The target is a Sel1 repeat family protein from Enterobacteriaceae.

Target sequence: MFVLASEKKNPVALYNLGYIYNYGLGVPKNENEAAIWYRKAVDLGSMSAKNSLALFYSRGAGNLPVDRKKAFELLISSACQGYVIAQNNLGILYTDGTEELKKDPQQAYAWFSVAFYNGFEKADISRKKIENEMDSAQIEKAKVLASEYIRKYYFPPNGTDTNRSNTQCFQSQ

Starting nanobody, numbered sequentially along the chain: QLQLVESGGGLVQAGGSMRLSCAASRNVEKDLVGWHRQAPGKQRELVAKIGVGKTDYADSVKGRFTISRDNTKNTVYLQMNSLKVEDTAVYYCAAIDLKKLKTYWGQGTQVTVSS

Modelled complex:
């Protein structure tokens, strides 16, 4: 498949190439090829590709090592750009924790909240579940954090699939 | 309870301009206020938002639409320039009360862009 000269570098097109090889759509499935295209899209700031590449790092797909720290960094970057799938995935990650990421119900609540406002309605179910792990004071702090995340990470649609703000994603803690 | 009333819609020729108004029943300076649109057969989409000191736009309207707020009138505006047929939609004002985490919607105003 050729990238048109007029589109030189198009993060949406590069992400779509990765997606095609990842799922074998009109070509044989090839995770190695998918990782190459996702990496190129990530280099152009694609939030969709950051999420997909993070999943590859979490399971070691596409000739990539298992690297949960890299997966988390990519998910955070994607979520801060407003990618709803990454926002929900961060909520899940903070619900469960990993060896490298401490469980944090307030962070989970906040990421599920912004995912809900960005159109992932099932995140409201996850948000209500995580409330059961917090007392009333913790829930109040979680709501303050959620309002901050909604202010920061609830965006209009990004047709270019790239970084939308000059504000650095500052480790939402 | 927050009430929102949109006005300013109507028929306009492509390339033209139009300004929508969203009158709020209280001050919305601390709320996140946005304009959404729903074209026939499509899902409702956020096209512009204004919070405390920050604005953001959908890529499809960037450079053509401007959201602004007049806190003395409790009104949020959407200035729409260089209108395209693809901008034809019902436009809704919405405000998120960030303390309550609740969204309030206006009734919508039709914008029709003719070629």
């Amino acid at each position: 498949m050729f990238v048109l000269a007029s589109e030189k570098k198009n993060p949406v097109a590069l992400y779509n190439l990765g997606y095609i090889y990842n799922y074998g759509l009109g070509v044989p499935k090839n995770e190695n090829e998918a990782a190459i295209w996702y990496r190129k899209a990530v280099d152009l700031g694609s939030m969709s590709a950051k999420n997909s590449l993070a999943l590859f790092y979490s399971r070691g797909a596409g000739n990539l090592p298992v690297d949960r720290k890299k997966a988390f960094e990519l998910l955070i970057s994607s979520a801060c750009q407003g990618y709803v799938i990454a926002q929900n995935n961060l909520g899940i990650l903070y619900t469960d924790g990993t060896e490298e990421l401490k469980k944090d119900p307030q962070q989970a609540y906040a990421w599920f909240s912004v995912a809900f406002y960005n159109g992932f309605e099932k995140a409201d179910i996850s948000r209500k579940k995580i409330e059961n792990e917090m007392d009333s004071a913790q829930i109040e702090k979680a709501k303050v954090l959620a309002s901050e995340y909604i202010r920061k990470y609830y965006f209009p649609p990004n047709g270019t699939d790239t970084n939308r703000s000059n504000t650095q994603c500052f480790q939402s803690q | 309870q927050l009430q929102l009333v949109e006005s300013g819609g109507g028929l306009v020729q492509a390339g033209g301009s139009m300004r929508l108004s969203c009158a709020a029943s209280r001050n919305v300076e601390k709320d996140l206020v946005g304009w959404h649109r729903q074209a026939p057969g499509k899902q409702r989409e956020l096209v512009a938002k204004i919070g405390v000191g920050k604005t953001d736009y959908a890529d499809s309207v960037k450079g053509r639409f401007t959201i602004s707020r007049d806190n003395t009138k409790n009104t949020v505006y959407l200035q729409m320039n260089s209108l395209k047929v693809e901008d034809t939609a019902v436009y809704y004002c919405a405000a998120i009360d960030l303390k309550k985490l609740k969204t309030y919607w206006g009734q919508g105003t039709q914008v029709t862009v003719s070629s």

All structures here, and all judgments of whether a change strengthens, weakens or preserves binding, are computed rather than measured.

The first mutant combines I96L and T103I in the binder's CDR3, where I96 rests against target Y117 and Y154 and T103 grazes Y117. With both applied, binding is presumably much reduced from the start. No reliable bound arrangement emerges. The tyrosines may need isoleucine's particular shape, but the two replacements cannot be judged separately.

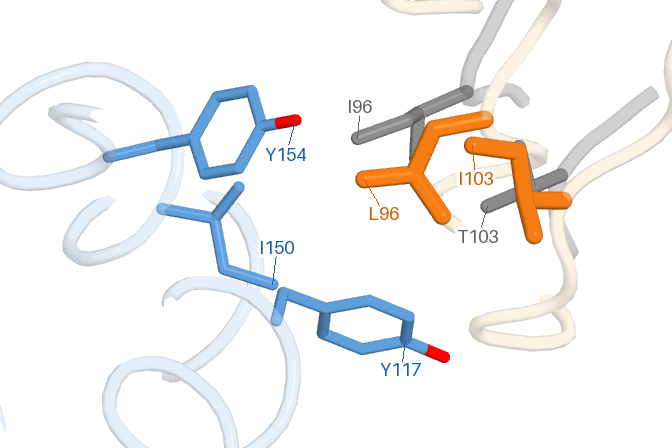
I96L and T103I beside target Y117, I150 and Y154, with old side chains gray, new ones orange and target residues blue. Only one of the repeated predictions is pictured each time, with dashes for its possible hydrogen bonds; only those that persist from model to model count as bonds in the text.

V52D replaces a CDR2 valine that has no lasting contact with the target. Predicted binding strength for this variant seems higher than for the start, making it the running best. D52 lies against target R151, whose positive charge probably suits an acid. The binder also shifts: its L46, K49 and A58 meet target F155, while its D56 and D59 give up contacts with target P156, P157 and N158.

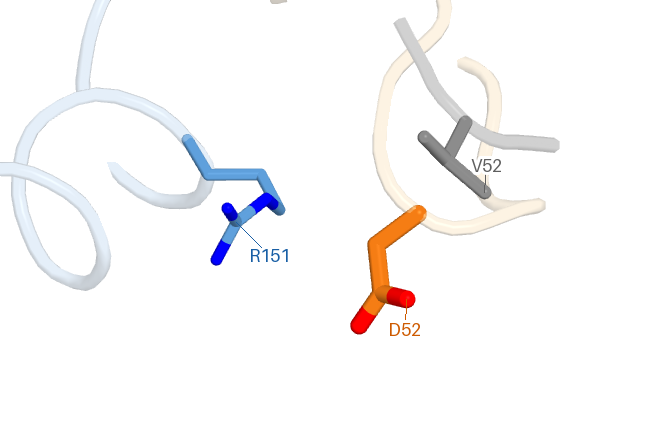
V52D beside target R151.

Next door, G51V replaces a glycine that only brushes target R151. Introduced into the binder, it gives a modelled affinity that is improved, and it is kept. V51 packs against R151, and binder D52 now forms a salt bridge with that arginine, although binder K49 loses its hydrogen bond to the R151 backbone. The valine may hold the arginine where the acid can pair with it.

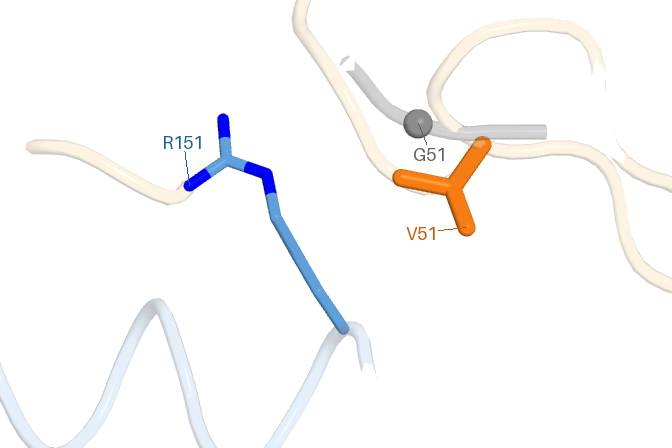
G51V beside target R151.

L101I alters a CDR3 leucine that lies against target Y109 and K143 and hydrogen bonds through its backbone to target Y117. With L101I applied, binding is presumably reduced, so leucine stays. Isoleucine keeps the bond and the K143 contact but trades Y109 for target A146, S147 and I150. Branching nearer the backbone may fit less well, even though it touches more residues.

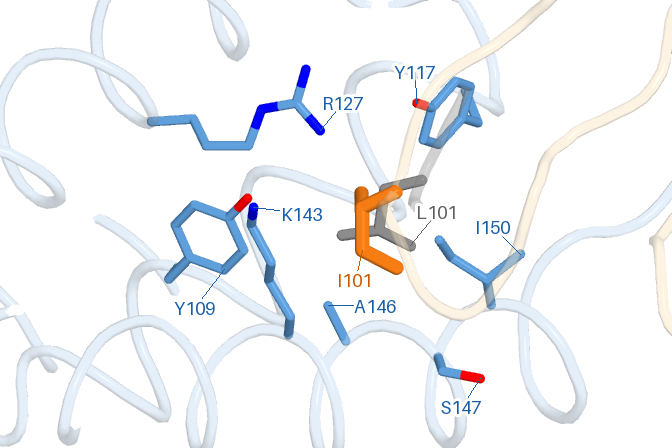
L101I among target Y109, Y117, K143, A146, S147 and I150.

K54E reverses the charge of a CDR2 residue with no stable partner on the target. Computed binding strength seems level with the running best, and the replacement is not adopted. Glutamate finds no partner either, which likely explains why the charge matters little.

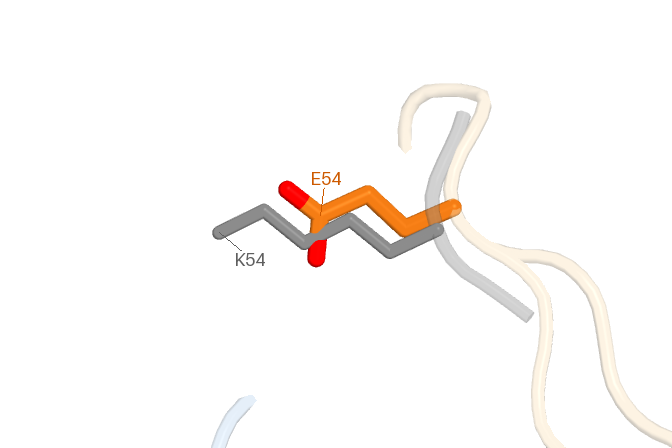
K54E, with no target residue close enough to draw.

K49W and I96H come together. In CDR2, K49 leans on target Y154 and hydrogen bonds to its backbone, while binder I96 contacts target Y117 and Y154. The pair gives a predicted affinity that is severely compromised, and it is dropped. The binder cannot be placed with confidence. Tryptophan may crowd Y154, and histidine may be too polar or the wrong shape for the tyrosines, but either could be responsible.

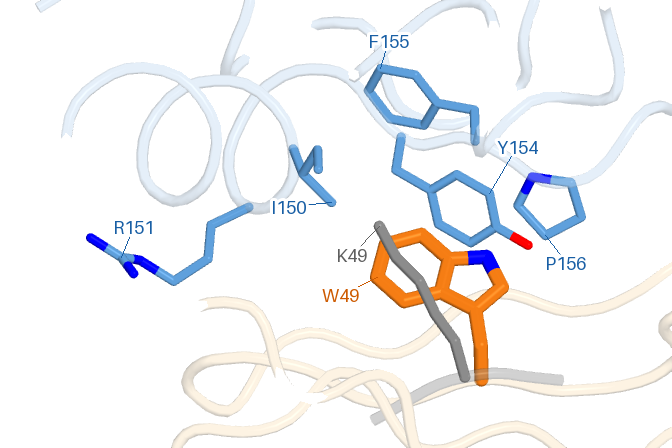
K49W near target I150, R151, Y154, F155 and P156.

K100A and T103R both fall in CDR3, where K100 has no persistent target contact and T103 just reaches target Y117. With these applied, binding is presumably enhanced, and both join the running best. A100 remains unengaged, whereas R103 lies along Y117 and hydrogen bonds to its backbone and to target Y154. Arginine's reach and polar tip offer a plausible explanation, though no mutant separates it from K100A.

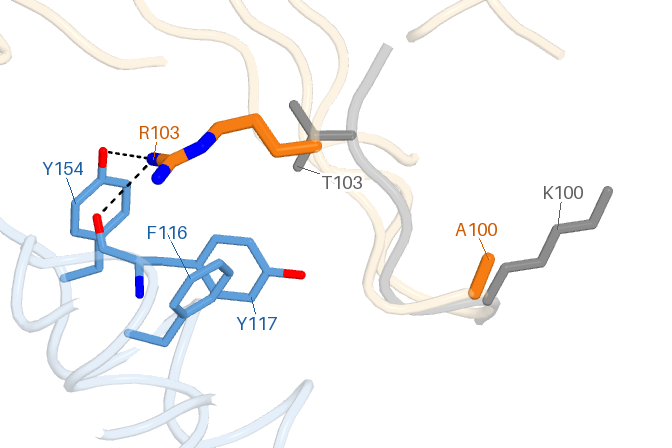
T103R and K100A, with target F116, Y117 and Y154.

L101F puts an aromatic ring in place of the binder leucine that touches target Y109, K143 and Y117. Modelled binding strength seems lower than for the running best, which stands. Like isoleucine, phenylalanine keeps the K143 contact and the backbone bond to Y117, but leaves Y109 for target A146, S147 and I150. Hydrophobicity alone is apparently not enough here.

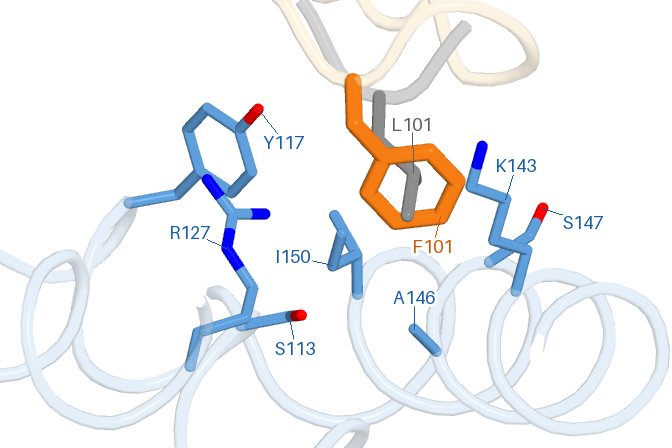
L101F among target Y117, K143, A146, S147 and I150.

L98H changes a CDR3 leucine seated on the target helix at S147, I150 and R151. Introduced into the binder, it gives an expected affinity that is heavily compromised, and it is set aside. H98 makes a backbone hydrogen bond to S147 but loses the leucine's packing. New contacts from binder L32, K49 and D56 do not compensate, suggesting that close nonpolar cover of this helix matters.

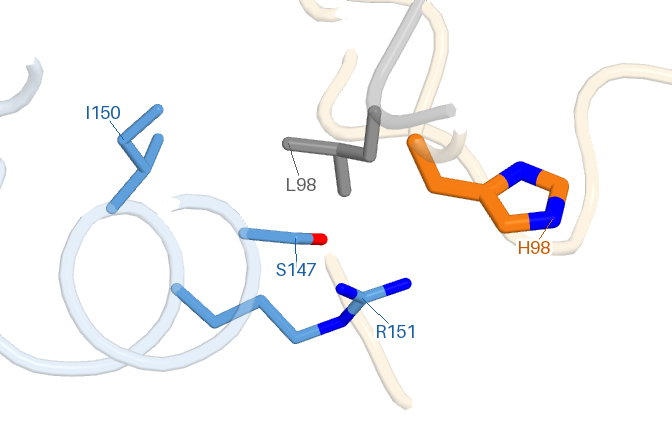
L98H beside target S147, I150 and R151.

L101E brings an acid to the site where the binder's leucine meets target Y109, K143 and Y117. With L101E applied, binding is presumably reduced, and leucine is retained. Glutamate preserves those contacts and adds a hydrogen bond to Y109, while binder D59 loses its bond to the target G159 backbone. The local contacts do not explain the decline, though partly burying a charge may be costly.

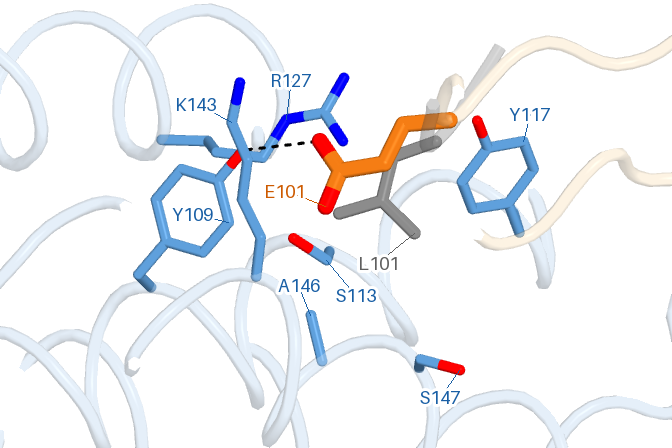
L101E among target Y109, Y117, R127 and K143.

I96P replaces only the binder isoleucine that sits against target Y117 and Y154. Predicted binding strength seems far lower than for the running best, so I96 stays. There is no dependable complex to inspect. Proline could remove the tyrosine packing, distort the base of CDR3, or both.

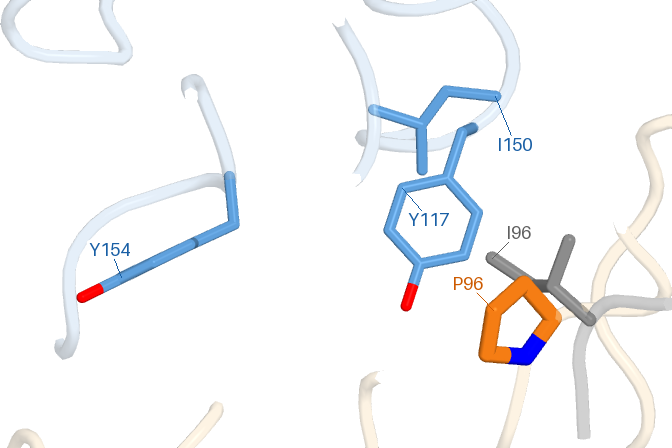
I96P near target Y117, I150 and Y154.

A58L is paired with L98V. In CDR2, A58 skims target P156, P157 and R164, while binder L98 covers target S147, I150 and R151. Together the replacements give a computed affinity that is badly compromised, and neither is kept. L58 finds no stable contact, V98 scarcely reaches the helix, and binder D59 loses hydrogen bonds to target P157 and G159. Valine is probably too short, although added bulk at position 58 may also disturb the contacts with the target loop.

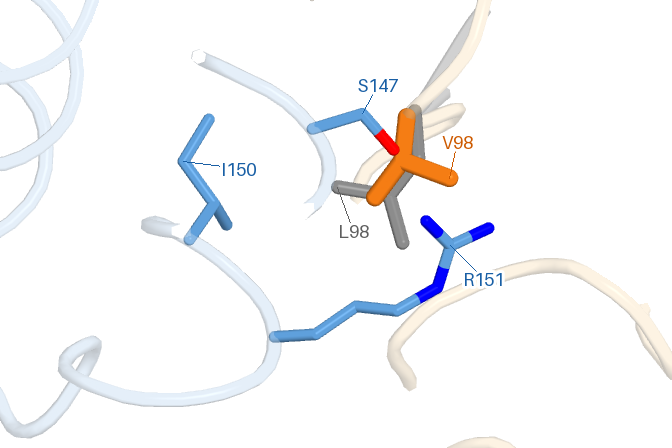
L98V beside target S147, I150 and R151.

Another mutant joins Y57Q to L98V, changing the same helix-facing leucine along with a CDR2 tyrosine whose backbone hydrogen bonds to target R164. With both applied, binding is presumably much reduced, leaving the running best unchanged. Q57 loses that bond, and V98 rests only on target S147. The shortened side chain is a suspect in both pairs, but L98V is never assessed alone.

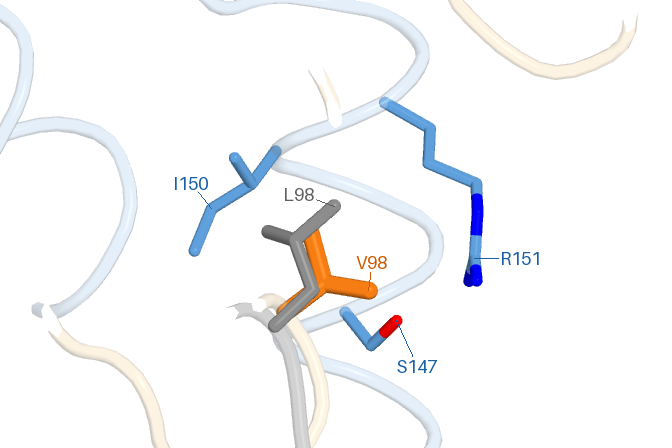
L98V, from the mutant with Y57Q, beside target S147, I150 and R151.

L101R swaps the binder leucine beside target Y109, K143 and Y117 for a long, positive side chain. Modelled binding strength seems far lower than for the running best, and the mutant is discarded. R101 hydrogen bonds to target S147 and the K143 backbone but leaves Y109. The binder shifts, and its D56 and D59 lose contacts with target P156, P157 and G159. Arginine's length, and its charge near K143, may be hard to accommodate.

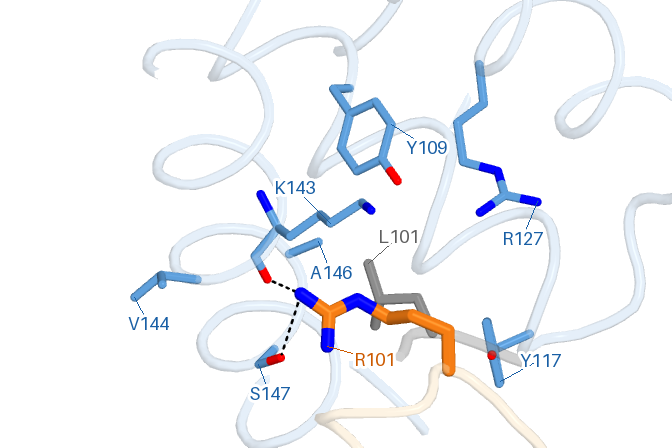
L101R among target Y109, Y117, R127, K143 and S147.

G53D and K102E add acids to CDR2 and CDR3. G53 has no regular target contact, and K102 uses its backbone to hydrogen bond to target Y117. Introduced into the binder, they give a predicted affinity that is conserved, and they are not carried forward. D53 stays unengaged and E102 keeps the backbone bond, so side chain identity probably matters little at either site.

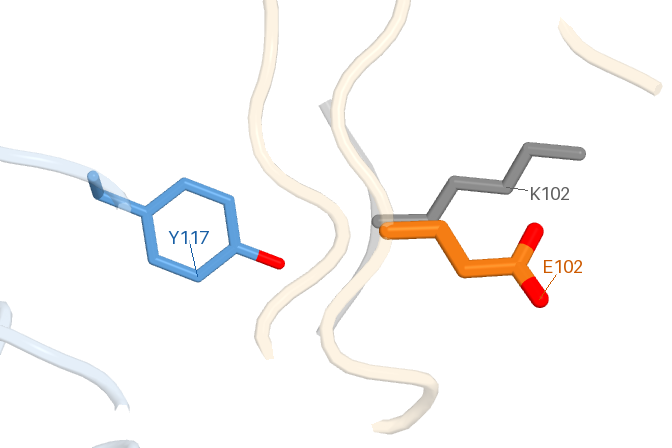
K102E beside target Y117.

The overall best design carries G51V, V52D, K100A and T103R. Its interface is modelled with confidence, and it is predicted to bind far better than the start.

Final sequence: QLQLVESGGGLVQAGGSMRLSCAASRNVEKDLVGWHRQAPGKQRELVAKIVDGKTDYADSVKGRFTISRDNTKNTVYLQMNSLKVEDTAVYYCAAIDLKALKRYWGQGTQVTVSS

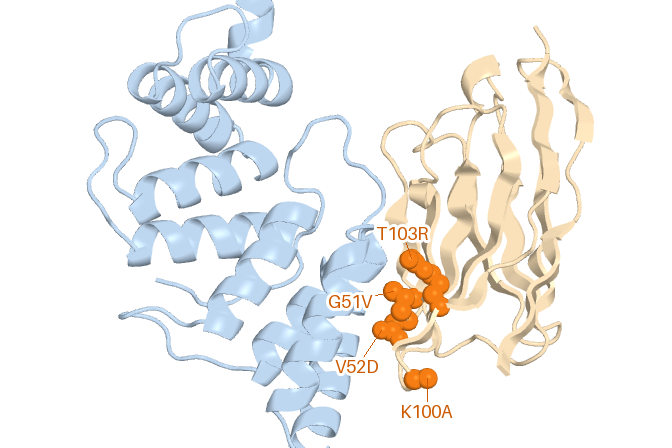
The whole final complex, with the target pale blue, the binder pale orange and side chains that differ from the start as orange spheres.

The predictions favor a binder with closely fitted aliphatic side chains in CDR3: I96 against target Y117 and Y154, L98 across target S147, I150 and R151, and L101 against target Y109 and K143. Around these, they favor valine at binder position 51 and an acid at 52 to engage target R151, and arginine at 103, assessed only alongside K100A, to reach target Y117 and Y154. Binder L32, L46 and K49 also hold Y154, while binder D56 and D59 contact the following target loop and form salt bridges with its R164.

Binder positions 53, 54, 100 and 102 appear tolerant of the replacements tried. The predictions argue against proline at 96, histidine at 98 and changes of shape or charge at 101, even where new hydrogen bonds form. On the weaker evidence of paired replacements, they also discourage leucine or histidine at 96, valine at 98 and tryptophan at 49.